Side-chain swaps in a nanobody against a pentatricopeptide repeat protein

The target was a pentatricopeptide repeat-containing protein from Pentapetalae: MKQVVQKARLTPRPVIVMKVMATLRANREIWKAVELIEFLERKGIPVGFESYELVVEGCLECCEYVLTGKVIVAMTERGFIPYIRVRQKVVEGLVNVNEFKLAYSVRESFAELGS

The starting binder was this nanobody: DVQLVESGGGLVQAGGSLRVSCAASGRTLSLNPMGWFRQAPGKEREFVAAIRFSDGSTYYADSVKGRFTISRDSAKNTVYLQMNSLKPEDTAVYYCAATSSSYYNLYASPRFILYWGQGTQVTVSS

Residues are numbered sequentially along each chain, without an antibody numbering scheme. Every structure and binding effect described here was computed, not measured.

The site was mostly helical. The target offered nonpolar surface at Trp31, Val34, Val66, Leu67, Val71 and Ala74, alongside acidic Glu35, Glu38 and Glu77 and basic Arg42 and Lys70. The starting nanobody met it mainly through its third binding loop, CDR3, where all swaps lay unless noted. Each trial modified the best design so far and was compared with it.

Trial 1. Tyr104→Asn + Tyr115→Ile ranked lower than the starting design. Binder Tyr104 had rested against target Trp31 and Glu35, with a backbone hydrogen bond to the latter, while Tyr115 touched target Val66. Losing the broad aromatic rings may have cost packing, but the variant could not be placed reliably, so its contacts were unknown.

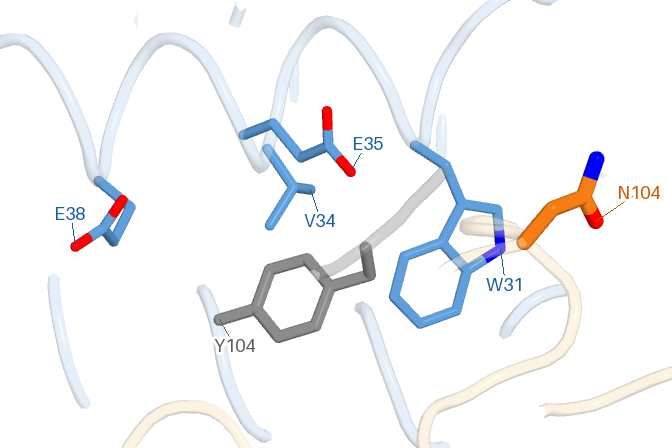
Tyr104→Asn overlaid on the earlier pose, with the old side chain gray, the new one orange, and target Trp31, Val34, Glu35 and Glu38 blue. Each close-up shows one of several predicted models, with close polar atoms joined by dashes; the text counts only contacts that most of the models share.

Trial 2. Ser100→Val + Arg111→Tyr was predicted to impair binding. Binder Ser100 had only grazed target Trp31 and Glu64, whereas Arg111 lay against target Ala74 and formed a salt bridge with Glu77, close to the like-charged Arg78. No dependable pose emerged. Neutral tyrosine would remove that repulsion but also the salt bridge, possibly a poor trade.

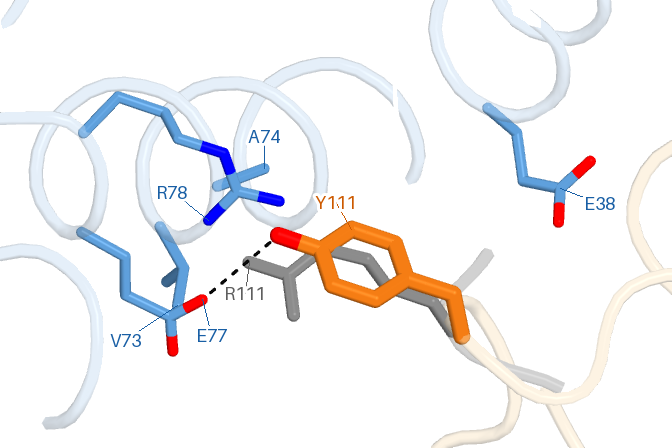
Arg111→Tyr beside target Ala74, Glu77 and Arg78.

Trial 3. Thr99→Ile + Tyr115→Phe was expected to give a weaker binder. Binder Thr99 had scarcely reached target Trp31, and Tyr115 had leaned on target Val66. Both swaps removed a hydroxyl, making the loop more hydrophobic. The new placement was uncertain, and the old contacts did not explain the loss.

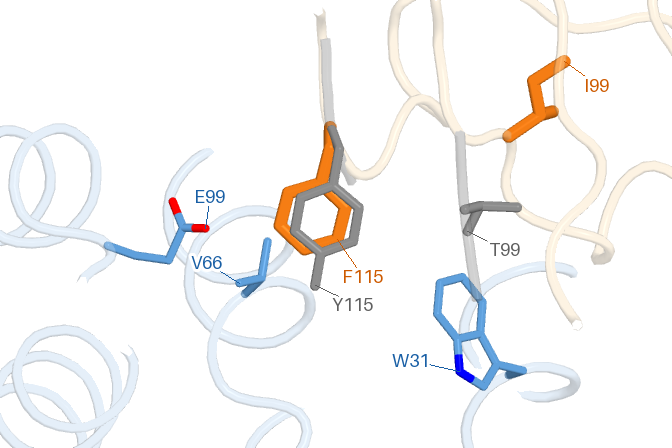
Tyr115→Phe and Thr99→Ile overlaid on the earlier pose, near target Trp31 and Val66.

Trial 4. With Ser101→Lys + Arg111→Lys, the modelled interface deteriorated. Binder Ser101 had sat against target Trp31, where a long, charged lysine may fit poorly. Lysine at 111 kept the positive charge that had paired with target Glu77, but without a trustworthy pose, the fate of that bridge was unknown.

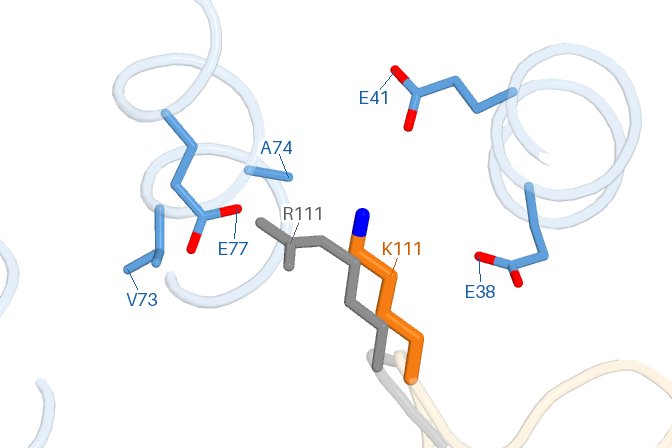
Arg111→Lys among target Glu38, Glu41 and Glu77.

Trial 5. Arg111→Trp + Leu114→Tyr ranked lower. Binder Leu114 had nestled among target Trp31, Val66 and Leu67, and a larger tyrosine might crowd that patch. Tryptophan, meanwhile, could not replace the arginine's salt bridge to target Glu77. Either could have mattered, as the variant found no convincing position.

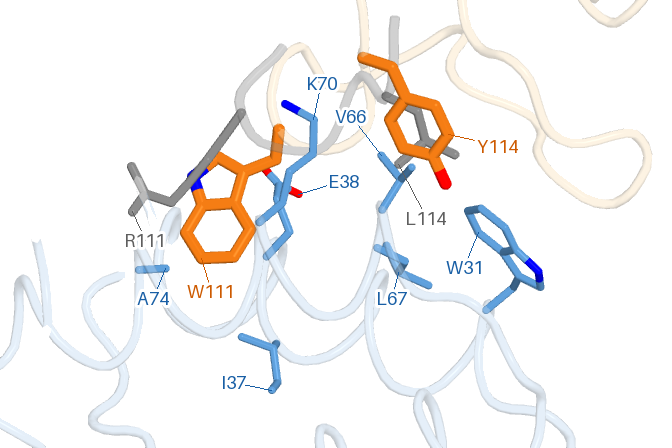
Arg111→Trp and Leu114→Tyr with target Trp31, Glu38, Val66, Leu67 and Ala74.

Trial 6. Tyr104→Gly + Leu114→Pro was predicted to weaken binding. Both original side chains had touched target Trp31. Glycine removes a side chain and loosens the backbone, while proline restricts it, so packing and loop shape may both have changed. The complex was too uncertain to separate these effects.

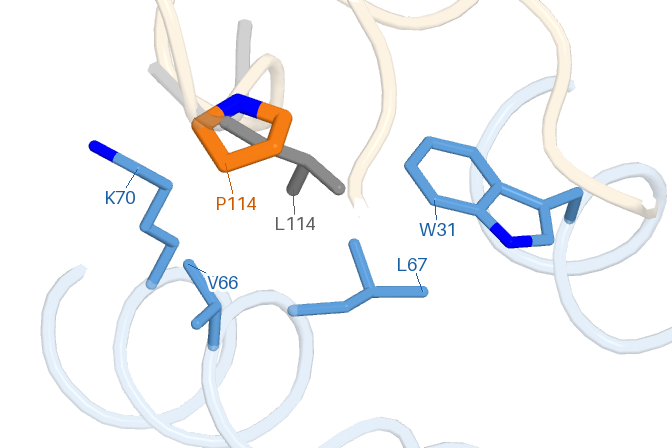
Leu114→Pro beside target Trp31, Val66, Leu67 and Lys70.

Trial 7. Thr99→Ile + Leu114→Ser ranked lower, leaving the starting design as the best design so far. Small, polar serine would probably cover target Trp31, Val66 and Leu67 less well than leucine had. However, no reliable pose supported this, and the swap at binder position 99, on the fringe of target Trp31, may have contributed.

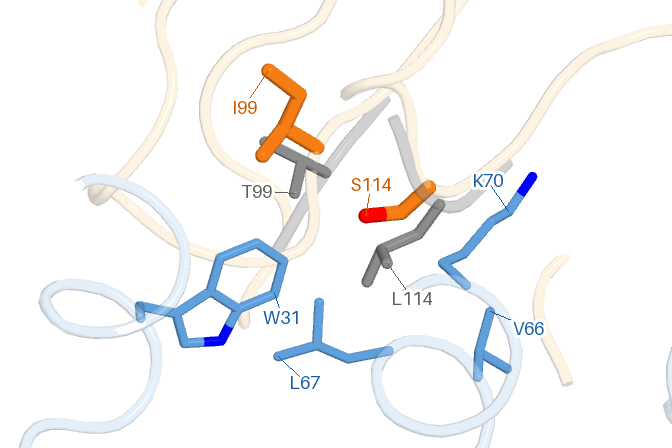
Leu114→Ser and Thr99→Ile overlaid on the earlier pose, with target Trp31, Val66 and Leu67.

Trial 8. Tyr103→Ser + Ser109→Ala was predicted to improve binding, and both swaps were carried forward. Binder Ser109 had touched target Glu38, and alanine reached Glu35 as well. Position 103 only brushed target Glu35, before and after. Elsewhere, binder Arg111 gained packing and a backbone hydrogen bond with target Glu38, and Phe112 reached target Ile37. Alanine's methyl group may have suited the glutamates' carbon stems and settled the loop, though neither swap was tested alone.

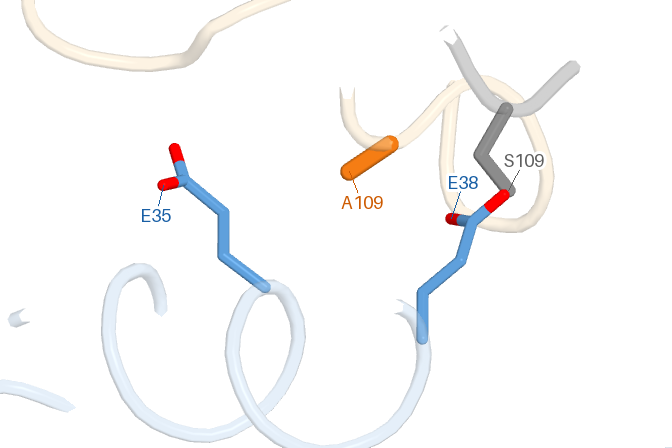
Ser109→Ala next to target Glu35 and Glu38.

Trial 9. Tyr104→Phe + Leu114→Asp ranked far below the new best design so far. Phenylalanine preserved the ring that had met target Trp31 and Glu35, but aspartate put a charge where leucine had met target Trp31, Val66 and Leu67. Burying a carboxylate is costly, which makes it the likelier cause, although the variant's placement was unresolved.

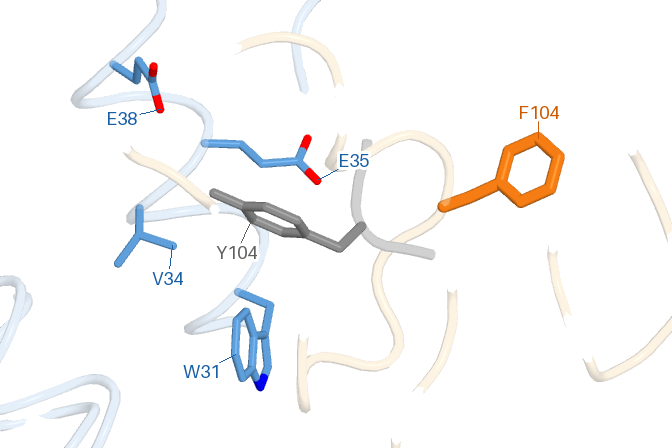
Tyr104→Phe overlaid on the earlier pose, near target Trp31, Val34 and Glu35.

Trial 10. Ser101→Tyr + Arg111→Lys was expected to make a much weaker binder. By now binder Arg111 bridged to target Glu41 and Glu77 and also contacted Glu38 and Ala74. Lysine might not sustain that network, and tyrosine might be too bulky for the serine's place against target Trp31. No credible pose was available to distinguish the two.

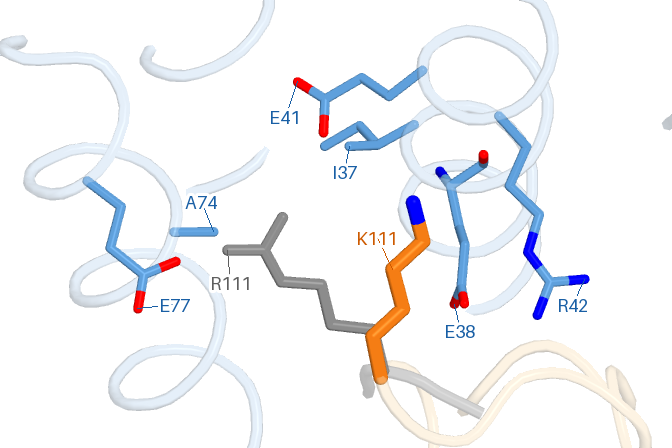
Arg111→Lys overlaid on the earlier pose, among target Glu38, Glu41, Ala74 and Glu77.

Trial 11. With Leu106→Met + Leu114→Pro, the modelled interface improved, and both swaps were kept. Proline retained leucine's contacts with target Trp31 and Val66 but not Leu67, and binder Arg111 lost its packing against target Ala74. Neither residue at 106 touched the target consistently. The contacts thus did not explain the gain, though proline may have steadied the loop. Its acceptance here suggested that the loss in trial 6 came from Tyr104→Gly or from the earlier sequence context.

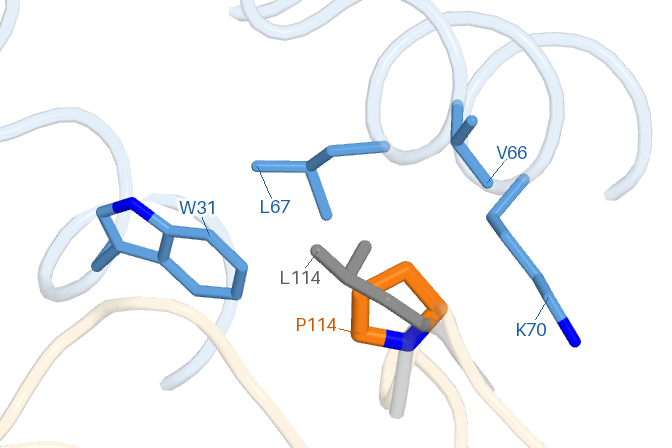
Leu114→Pro with target Trp31, Val66, Leu67 and Lys70.

Trial 12. Ser101→Asp + Pro110→Phe was predicted to impair binding severely. Binder Ser101 had adjoined target Trp31, and Pro110 had lain against target Glu38 and Arg42. Aspartate brought negative charge toward an already acidic site, while phenylalanine exchanged a compact backbone constraint for bulk. Both were plausible causes, but the new geometry was uncertain.

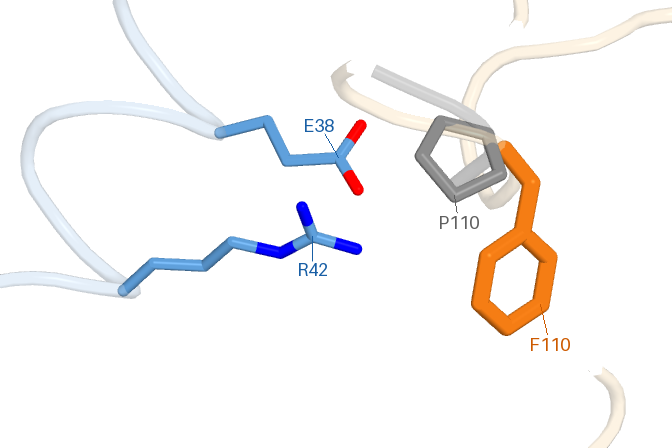
Pro110→Phe overlaid on the earlier pose, beside target Glu38 and Arg42.

Trial 13. Pro33→Gln + Arg111→Lys ranked higher and became the best design so far. Binder position 33, in CDR1, made no lasting target contact in either form. Lys111 kept the packing and backbone hydrogen bond with target Glu38 and the salt bridge to Glu77, but lost the bridge to Glu41. Binder Thr99 also lost packing against target Trp31. These contacts left the gain unexplained. Lysine was evidently acceptable here, which cast suspicion on the Ser101 swaps in trials 4 and 10.

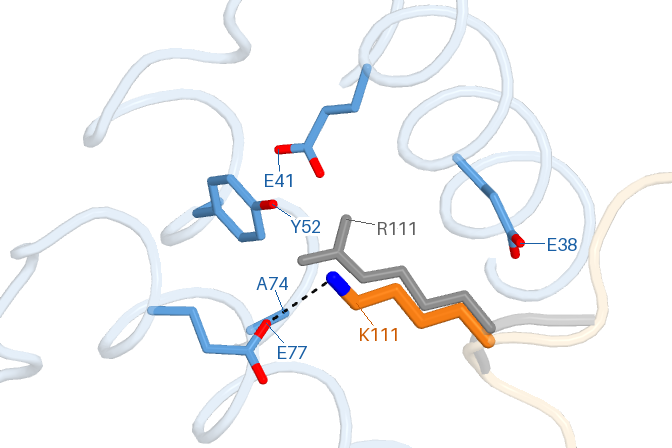
Arg111→Lys near target Glu38, Glu41, Ala74 and Glu77.

Trial 14. After Ser100→Gly + Ala108→Arg, the modelled interface deteriorated sharply. Binder Ser100 had by then formed a hydrogen bond to target Glu64, and Ala108 lightly touched target Glu38 and Arg42. Glycine removed the hydroxyl, and the new arginine may have crowded the site or repelled target Arg42. The variant could not be positioned with confidence.

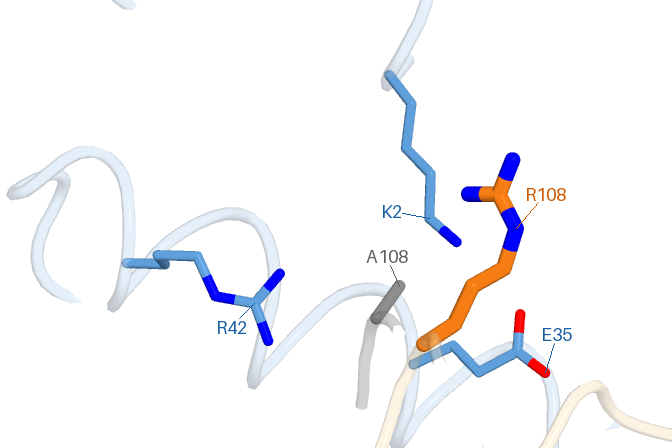
Ala108→Arg with target Lys2, Glu35 and Arg42.

Trial 15. Ser100→Thr + Tyr104→Gly ranked far lower. Threonine kept the hydrogen bond to target Glu64. In contrast, binder Tyr104 had covered target Trp31, Val34 and Glu35, and glycine merely grazed Glu35. Binder Lys111 also lost packing against target Glu38. New contacts from binder Ala108 to target Glu35 and from Phe112 to target Leu67 did not compensate, and the missing ring seemed the likeliest cause.

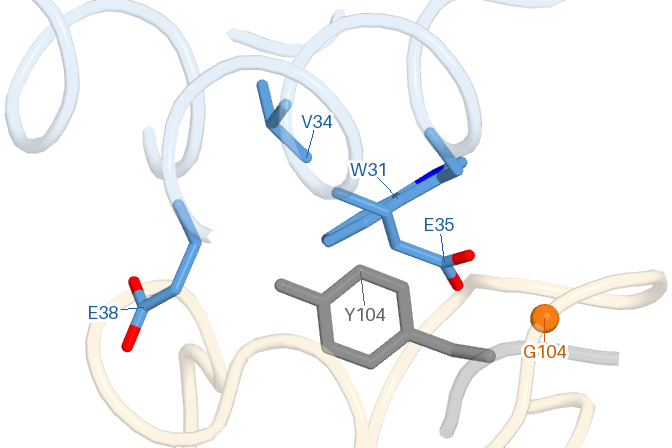
Tyr104→Gly beside target Trp31, Val34, Glu35 and Glu38.

Trial 16. Tyr104→Lys + Phe112→Tyr was expected to yield a far weaker binder. Binder Phe112 had occupied a largely nonpolar patch formed by target Val34, Ile37, Lys70, Val71 and Ala74, where an added hydroxyl might lack room or a partner. Lysine also removed the ring facing target Trp31. With no secure pose, neither swap could be singled out.

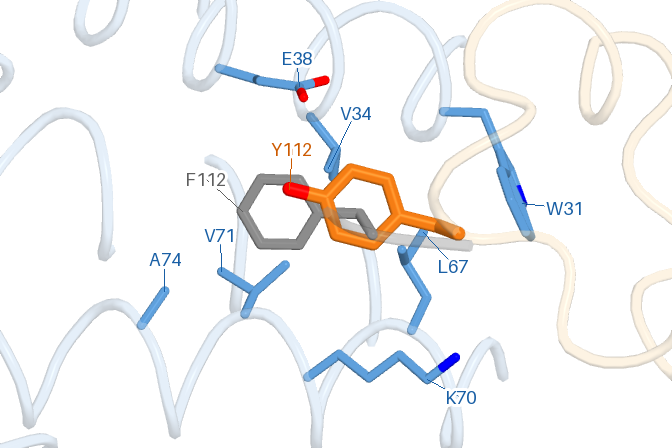
Phe112→Tyr among target Val34, Lys70, Val71 and Ala74.

Trial 17. Ser101→Gly + Tyr104→Gly was predicted to impair binding greatly and was not kept. Both original residues had pressed against target Trp31. Binder Gly101 only skimmed target Trp31 and Glu64, and Gly104 hardly reached target Trp31 and Glu35. As in trial 15, binder Ala108 gained packing with target Glu35 while Lys111 lost it with target Glu38. Uncovering the tryptophan and its neighbors probably drove the decline.

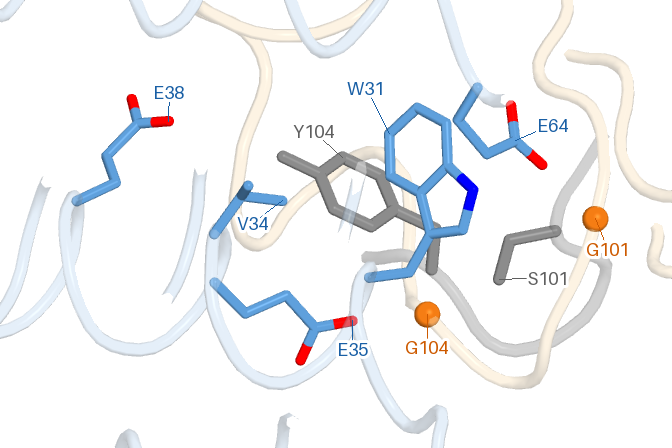
Tyr104→Gly and Ser101→Gly with target Trp31, Val34, Glu35 and Glu64.

The best design overall came from trial 13: DVQLVESGGGLVQAGGSLRVSCAASGRTLSLNQMGWFRQAPGKEREFVAAIRFSDGSTYYADSVKGRFTISRDSAKNTVYLQMNSLKPEDTAVYYCAATSSSSYNMYAAPKFIPYWGQGTQVTVSS

It carried Pro33→Gln + Tyr103→Ser + Leu106→Met + Ser109→Ala + Arg111→Lys + Leu114→Pro and ranked far higher than the start, with moderate confidence in its predicted interface. The swaps arrived in pairs, so their individual contributions remained unknown.

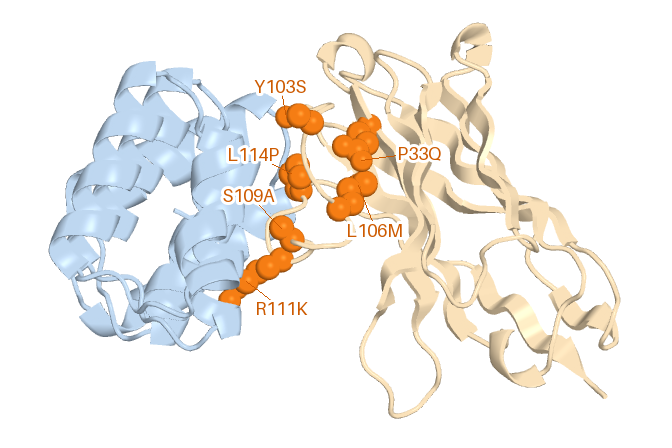
The final complex, with the target pale blue, the binder pale orange, and side chains that differ from the start as orange spheres.

Against this target, the predictions favored a CDR3 that covered the exposed nonpolar surface. Binder Tyr104 supplied an aromatic ring against target Trp31, Val34 and Glu35, and Phe112 a nonpolar ring among target Val34, Ile37, Lys70, Val71 and Ala74. Small Ser101 and compact Pro114 also met target Trp31, while Pro114 and Tyr115 shared target Val66.

Around this core, they favored a hydroxyl at binder position 100 for target Glu64, a small residue at 109 against target Glu35 and Glu38, and a positive charge at 111 for target Glu77. Backbone hydrogen bonds joined binder Asn105, Lys111 and Ile113 to target Glu35, Glu38 and Lys70, respectively, and binder Asp1 and Arg27 met target Val97 from outside CDR3.

Within the limits of paired swaps, the predictions argued against removing the ring at binder position 104 or the charge at 111, replacing Ser101, adding bulk at 108 or 110, and putting polar or charged groups at 112 or 114.